Interviewer: The target is adenylate kinase from Bacillales.

Target sequence: MLYVIGGASRGGKTTAAKRLATEAEISYFSLDYLMMGIANGIPELGVYPTEGDLKTALRMWPIVDPLMTAMVENGIDYTIEGVQLVPRFVAEFERKHAGMVRSCFLGVAELDVEESAETMKRYSAQTENDGLAELDGSELIVELKRIKTDSIRIKEECAAYRLAYYESSADFHKAIDSAIAYLLRKS

Starting minibinder: QDRREERLRRRALRQLIRLLEAVAKVFSKNGGDDEFLRVLAGMFDQFPKDDDALDPEQRQQLAALFAFLHALQQGNGDDFDDFFDDFFRRRRR

Modelled complex:
Amino acid sequence: MLYVIGGASRGGKTTAAKRLATEAEISYFSLDYLMMGIANGIPELGVYPTEGDLKTALRMWPIVDPLMTAMVENGIDYTIEGVQLVPRFVAEFERKHAGMVRSCFLGVAELDVEESAETMKRYSAQTENDGLAELDGSELIVELKRIKTDSIRIKEECAAYRLAYYESSADFHKAIDSAIAYLLRKS
Amino acid sequence: QDRREERLRRRALRQLIRLLEAVAKVFSKNGGDDEFLRVLAGMFDQFPKDDDALDPEQRQQLAALFAFLHALQQGNGDDFDDFFDDFFRRRRR
Repeated sequence: MLYVIGGASRGGKTTAAKRLATEAEISYFSLDYLMMGIANGIPELGVYPTEGDLKTALRMWPIVDPLMTAMVENGIDYTIEGVQLVPRFVAEFERKHAGMVRSCFLGVAELDVEESAETMKRYSAQTENDGLAELDGSELIVELKRIKTDSIRIKEECAAYRLAYYESSADFHKAIDSAIAYLLRKS
Repeated sequence: QDRREERLRRRALRQLIRLLEAVAKVFSKNGGDDEFLRVLAGMFDQFPKDDDALDPEQRQQLAALFAFLHALQQGNGDDFDDFFDDFFRRRRR
């Protein structure tokens, strides 16, 4: 079974993938490593992390599609996770490989940007390990608005293509629990 | 518990090697071995140069990349030797 976890940045994809690894012994790979490998190794392919998640995802799909196909054909239980997964493409991939793929998306379409920025600023001052912690005031708001906008688009596409979407902005752990239960369902 | 974690780590390593073999196959079909080596170099550049800065997940993925490249070197010869030597030299104490 190939497990596919997409969604916006900060939506819980990596947390869900790590739980599949520890609780169900299903290893995972982050498409961030492949994206940076392409961006650094073959910059002429036009994969630039700074140009936005959707553009990057569209440019990577000609590589990611045959990679995922090879994983399905090898019959290995494995998780692929990343912001580089477009819901429409994943839905088409699931239909093409019926019974071999389970996917879900995690996002923060209902995020209260200003409240979250205040919480992250206070919490980051007490913890040392948050990539958003280096952003100051207005930069953090802009980034959280971008993440929320991406999540709204992903939620709408998931609804249109009948893909599972889990909202993590209110109860993060409950959203992850639901995503894991869905991915590991018996049917 | 340490034994369970070690089994999970070894399983994850084997599965990551199979993923890297799939990536190699994609690039060999679409752009040849030179593009694959450049992508691998780009993936390795994401890891901290200081071993002490690696978290447990980064250590696992880095070990898998080295094991995979070692397996390719057994099959592909000298082109990977220079790449490995340069990469490992940057990470030595």

Designer: All structures and binding changes here are a computer model's predictions, not measurements.

Interviewer: The first trial changes the binder's phenylalanine 27 to glycine. What does the phenylalanine touch?

Designer: The starting design has no reliable pose, so I can't say. The substitution gives a predicted loss, and the pose stays uncertain. Glycine tends to destabilize helices, which may matter here in helix 1.

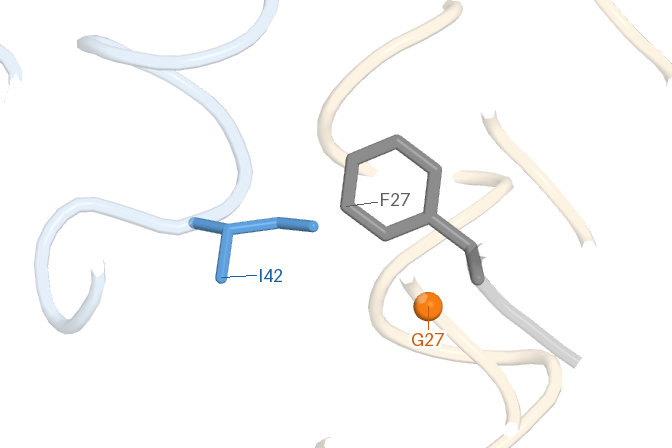
Phenylalanine 27 to glycine near target Ile42, with the old binder laid onto the new pose, the old side chain gray, the new orange and target residues blue. These views use one predicted model apiece and draw its polar contacts as dashes; some don't hold up in repeat predictions, and the text doesn't count them.

Interviewer: What about alanine 22 to phenylalanine, methionine 43 to tyrosine and glutamine 46 to aspartate together?

Designer: Their original contacts are likewise unknown. The set brings a predicted loss. With the placement still unsettled, no single substitution can be blamed.

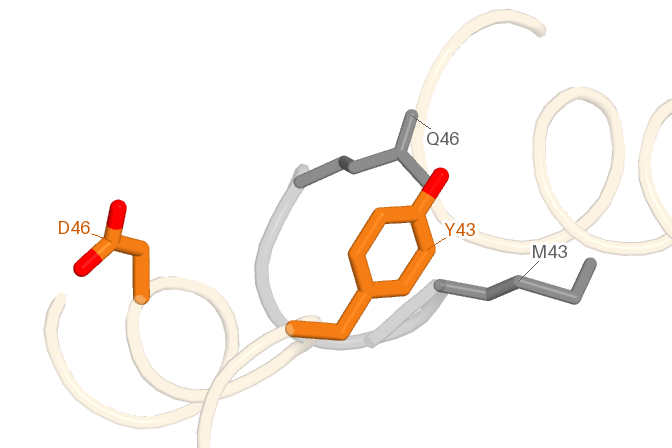
Methionine 43 to tyrosine and glutamine 46 to aspartate, with the old binder laid onto the new pose and no target residue close enough to draw.

Interviewer: And methionine 43 to valine alone?

Designer: Met43, in helix 2, has no known partner yet. This is a predicted loss, again without a dependable pose. Valine's branched side chain suits helices less well, which is one possible reason. The starting design remains the template, the best so far, on which each trial builds.

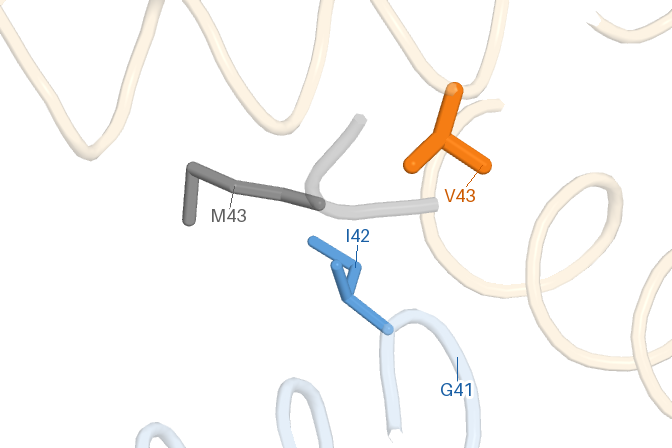
Valine replacing methionine 43 near target Gly41 and Ile42, with the old binder laid onto the new pose.

Interviewer: How does glutamine 46 to tyrosine fare?

Designer: Gln46 is also in helix 2, with contacts unknown. The result is a predicted gain, and this becomes the template. A credible pose appears, with Tyr46 against the target's Asp32, Tyr33 and Met36. Its broad ring probably gives the binder an anchor on that target helix.

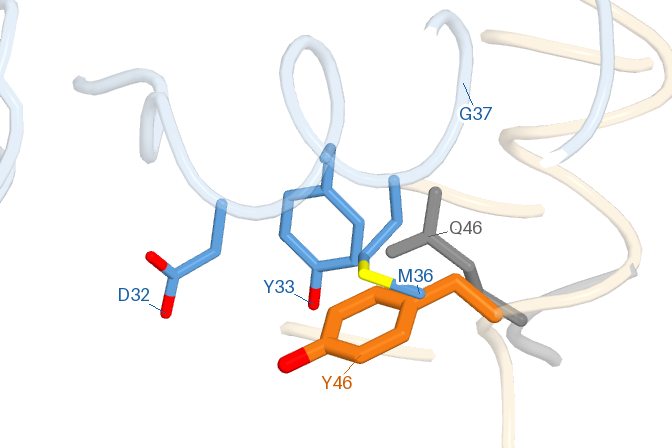
Glutamine 46 to tyrosine beside target Asp32, Tyr33, Met36 and Gly37.

Interviewer: Next come alanine 12 to histidine and glutamate 57 to isoleucine.

Designer: Ala12, in helix 1, grazes target Ser27, while Glu57, in helix 3, rests on target Tyr28. The pair earns a predicted gain and is kept. His12 lies against the target's Ala21 and Ser27, hydrogen bonding to the Ala21 backbone. Ile57 stays on Tyr28, which gains a hydrogen bond from binder Asp55. Longer reach at 12 or a nonpolar partner for the ring could help, but the trial doesn't separate them.

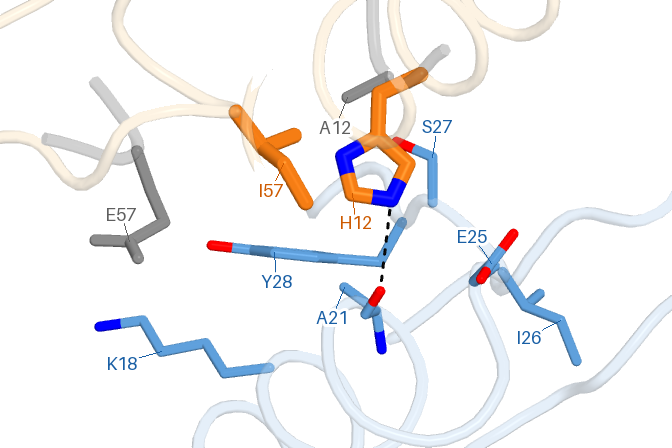
Alanine 12 to histidine and glutamate 57 to isoleucine, with target Ala21, Glu25, Ser27 and Tyr28.

Interviewer: What happens with valine 23 to leucine?

Designer: Val23, in helix 1, meets target Leu67. We get a predicted gain, so leucine joins the template. It reaches target Leu34 as well, and binder Val26 picks up target Ile63, though His12 leaves target Ala21. The larger side chain probably fills this hydrophobic patch better.

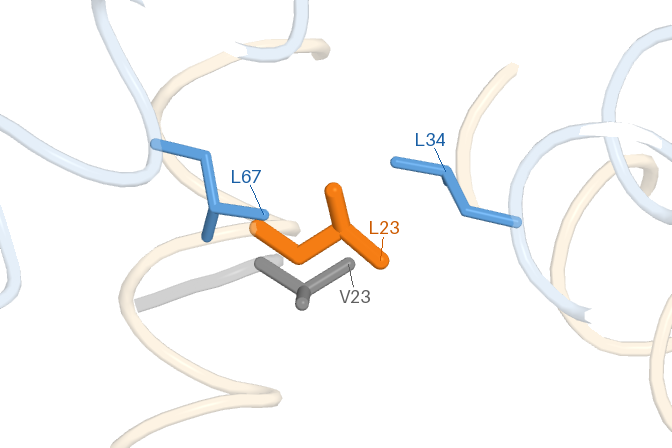
Valine 23 to leucine beside target Leu34 and Leu67.

Interviewer: And alanine 53 to glutamine?

Designer: Ala53 sits in a loop without a lasting target contact. Predicted binding is about the same, and the template stands. Glutamine finds no steady partner either.

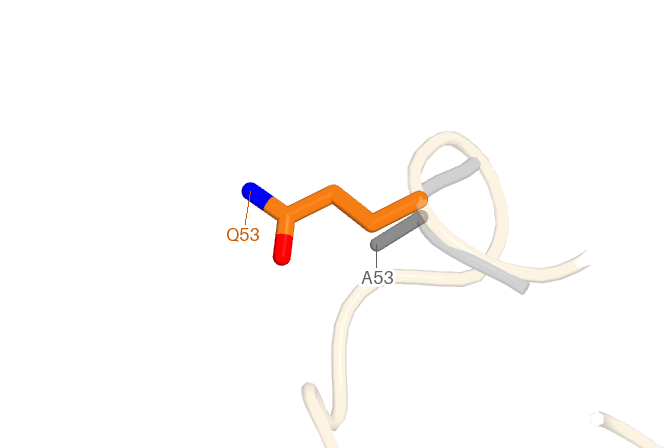
Alanine 53 to glutamine, with no target residue close enough to draw.

Interviewer: What does lysine 25 to glutamine do?

Designer: Lys25, in helix 1, has no consistent contact with the target. The prediction hardly moves, so we keep lysine. Glutamine only brushes target Ala70 and Asn74, apparently too lightly to matter.

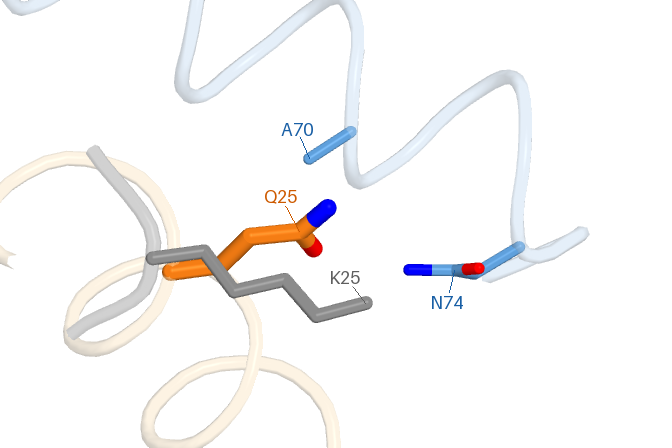
Lysine 25 to glutamine near target Ala70 and Asn74.

Interviewer: Suppose lysine 25 to glutamine comes with leucine 16 to alanine and valine 39 to leucine.

Designer: Lys25 is free, and Leu16 just grazes target Tyr78. Val39, in helix 2, lies on the target's Gly37, Ile38 and Ile42. Together they give a predicted gain, and all three carry forward.

Ala16 still grazes Tyr78, and Gln25 brushes the same residues as in the previous trial. Leu39 trades Ile42 for target Leu34, which binder Leu23 gives up. Binder Gln61 also gains a hydrogen bond to Tyr78. Since Gln25 did little alone, the other substitutions are likelier contributors, though neither is isolated.

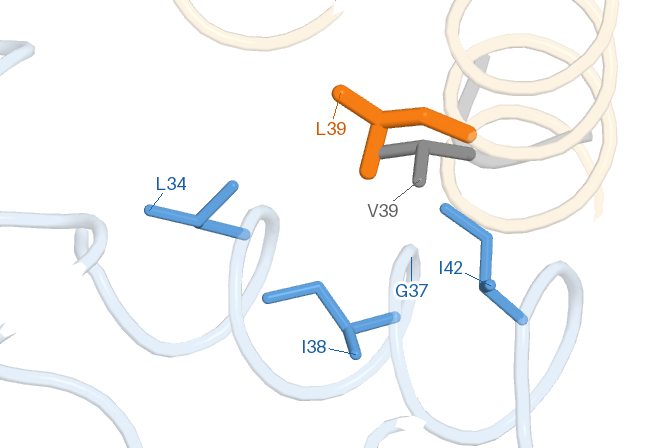
Valine 39 to leucine among target Leu34, Gly37, Ile38 and Ile42.

Interviewer: How about glutamine 58 to threonine?

Designer: Gln58, in helix 3, hydrogen bonds to target Tyr33. A predicted loss follows, so glutamine stays. Threonine touches the tyrosine without that bond, perhaps because it is too short. New polar contacts from helix 1 to target Glu25 and Ala21 don't appear to compensate.

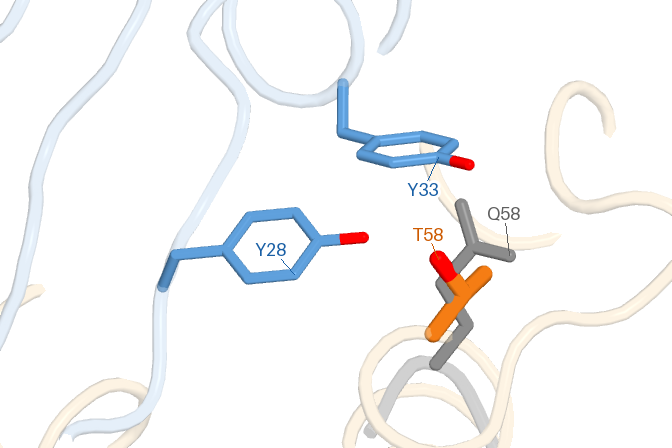
Glutamine 58 to threonine with target Tyr28 and Tyr33.

Interviewer: Now take arginine 18 to glutamine, leucine 19 to glutamate and proline 48 to serine.

Designer: In helix 1, Arg18 hydrogen bonds to the backbone of target Asn74 and leans on target Ile76. Leu19 nestles against the target's Phe29, Met71 and Tyr78, and Pro48, in a loop, skims target Tyr33.

The combination is a predicted loss and is dropped. Gln18 keeps Ile76 but loses the hydrogen bond, Ser48 has no steady contact, and Glu19 inherits leucine's neighbours. Placing a charge among those hydrophobic groups is plausibly costly, though any of the substitutions could contribute.

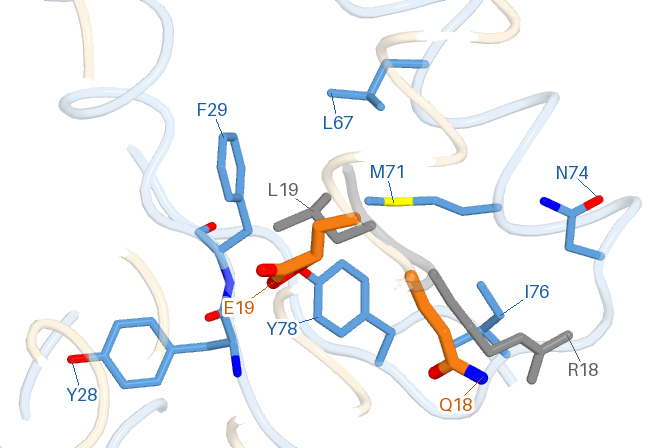
Leucine 19 to glutamate and arginine 18 to glutamine, with target Phe29, Met71, Asn74, Ile76 and Tyr78.

Interviewer: What of methionine 43 to isoleucine, tyrosine 46 to phenylalanine and alanine 53 to proline?

Designer: Met43 touches the target's Phe29, Tyr33 and Gly37, Tyr46 covers its Asp32, Tyr33 and Met36, and Ala53 is free. The outcome is a predicted loss, leaving the template as it is. Phe46 keeps tyrosine's partners and Pro53 has none, but Ile43 no longer reaches Phe29. That fits a preference for methionine's long, flexible chain, though the missing hydroxyl or the stiffer loop may also count.

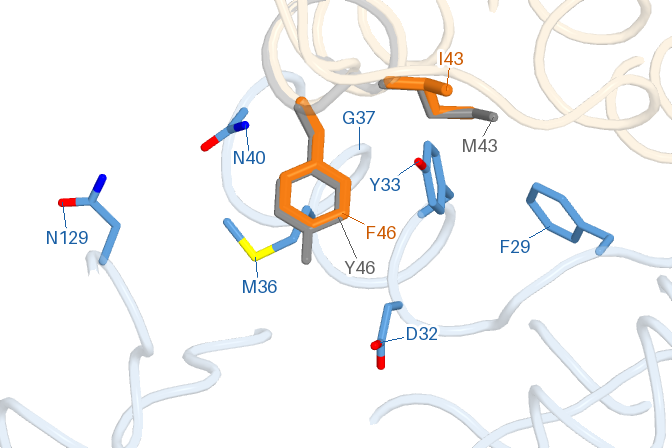
Tyrosine 46 to phenylalanine and methionine 43 to isoleucine, with target Phe29, Asp32, Tyr33, Met36 and Gly37.

Interviewer: And glutamine 15 to lysine?

Designer: Gln15, in helix 1, hydrogen bonds to the backbone of target Asp77 and rests on target Tyr78. This one yields a predicted gain and becomes the template. Lysine keeps Tyr78 but loses the bond, while binder Gln25 gains one to target Asn74. The contacts don't clearly explain the result. Positive charge may suit the nearby Asp77, but no salt bridge appears.

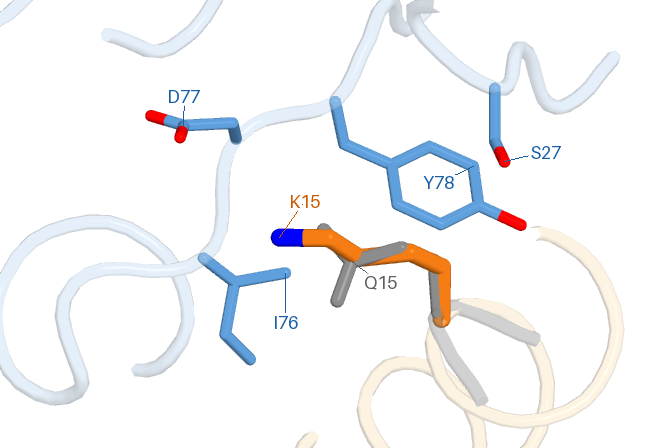
Glutamine 15 to lysine near target Ser27, Ile76, Asp77 and Tyr78.

Interviewer: What about phenylalanine 47 to tyrosine?

Designer: Phe47, in the loop after helix 2, sits against target Tyr33. Predicted binding is essentially unchanged, and phenylalanine stays. Tyrosine makes the same contact, and its hydroxyl finds no target hydrogen bond.

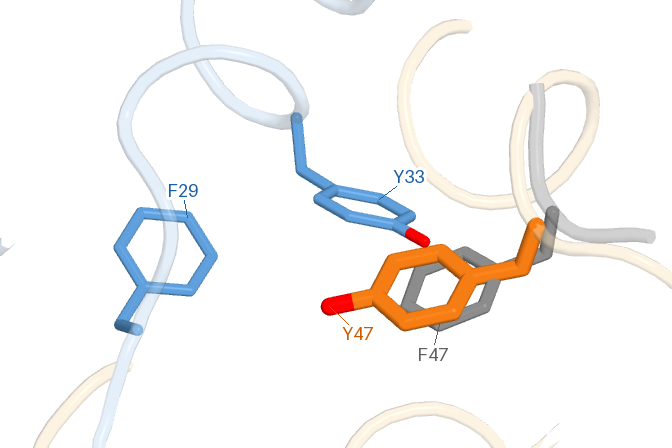
Phenylalanine 47 to tyrosine beside target Phe29 and Tyr33.

Interviewer: How does glutamate 35 to leucine turn out?

Designer: Glu35, in helix 2, is close to the similarly charged target Glu44. There is no clear predicted gain or loss, so it isn't adopted. Leucine removes that pairing and touches target Ile42, but binder Arg38 loses its packing against target Gly41. The effects may cancel.

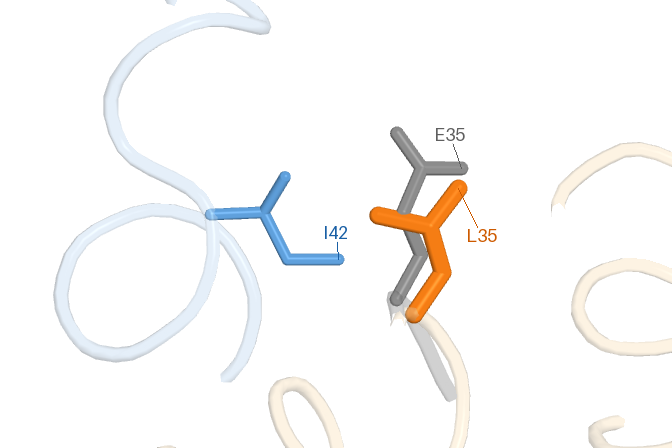
Glutamate 35 to leucine beside target Ile42.

Interviewer: And aspartate 45 to glutamate?

Designer: Asp45, in helix 2, only just reaches target Asn40. The prediction stays level, and the template holds. Longer glutamate makes fuller contact with Asn40, which seems to add little.

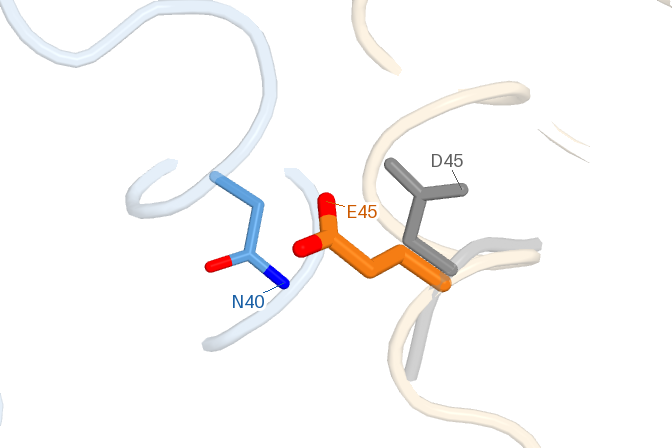
Aspartate 45 to glutamate beside target Asn40.

Interviewer: What does alanine 53 to glutamine do on the current template?

Designer: Ala53 still lacks a stable partner. Again there is no real predicted change, and alanine remains. Glutamine doesn't engage the target here either.

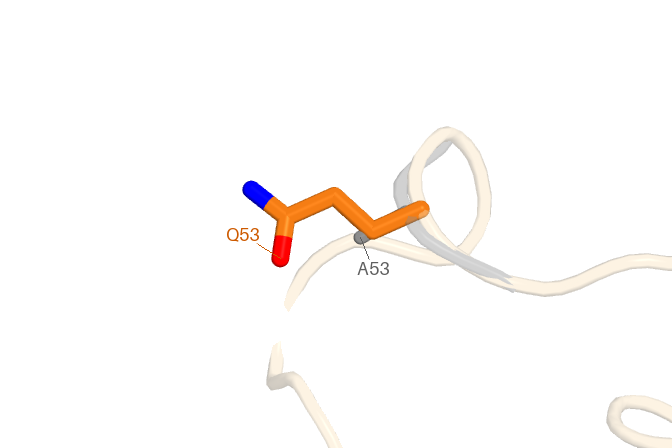
Alanine 53 to glutamine on the later template, with no target residue near enough to draw.

Interviewer: Then take leucine 23 to isoleucine, aspartate 55 to serine and glutamine 61 to glutamate.

Designer: Leu23 contacts target Leu67. Asp55, in a loop, lies against target Tyr28 and hydrogen bonds to it. Gln61, in helix 3, bonds to that residue's backbone and to target Tyr78.

This brings a large predicted loss and is discarded. Ile23 keeps Leu67, but Ser55 and Glu61 both lose steady contact. Serine is shorter than aspartate, and glutamate lacks glutamine's hydrogen bond donor. The broken network is the likeliest cause, although no substitution is isolated.

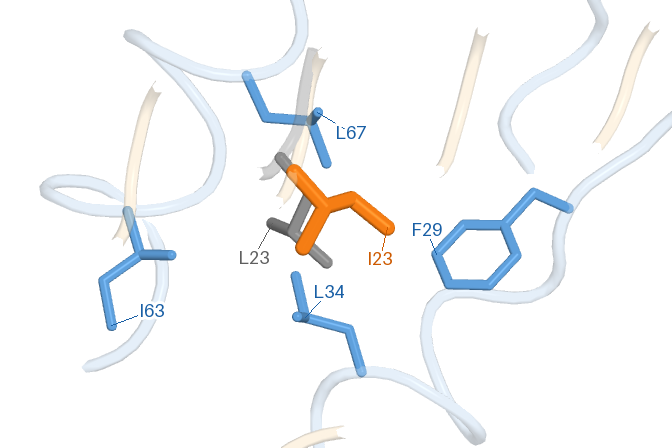
Leucine 23 to isoleucine among target Phe29, Leu34, Ile63 and Leu67.

Interviewer: Which design comes out best overall?

Designer: The template that gained Lys15, which also carries His12, Ala16, Leu23, Gln25, Leu39, Tyr46 and Ile57. It shows a large predicted gain over the start, with a confidently modelled interface.

Final sequence: QDRREERLRRRHLRKAIRLLEALAQVFSKNGGDDEFLRLLAGMFDYFPKDDDALDPIQRQQLAALFAFLHALQQGNGDDFDDFFDDFFRRRRR

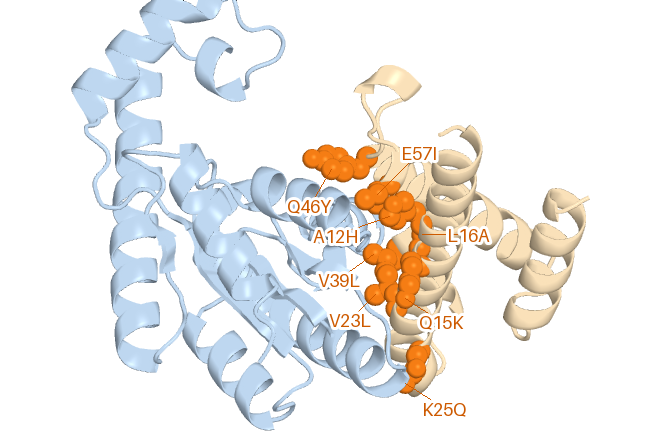
The final complex, with the target pale blue, the binder pale orange and side chains that differ from the start as orange spheres.

Interviewer: So what does this target want from a binder?

Designer: The predictions favor a hydrophobic centre. The binder's Leu19, Leu23, Val26, Phe27, Leu39 and Met43 cover a target surface that includes Phe29, Leu34, Ile38, Ile42, Leu67 and Met71. Tyrosine at 46, against target Tyr33 and Met36, leucine at 23 and lysine at 15, on target Tyr78, each bring a predicted gain alone.

Around that centre, they favor polar side chains with enough reach. The binder's Asp55 and Gln61 bond to target Tyr28, beside binder Ile57. Its Arg18 and Gln25 bond to target Asn74, and its Arg4 and Arg38 form salt bridges with target Glu25 and Glu44, respectively.

They disfavor glycine at binder position 27, valine at 43 and threonine at 58. Combinations that put a charge at 19 or strip the hydrogen bonds from 55 and 61 also fare worse. The single substitutions tried at 35, 45, 47 and 53 offer little predicted benefit.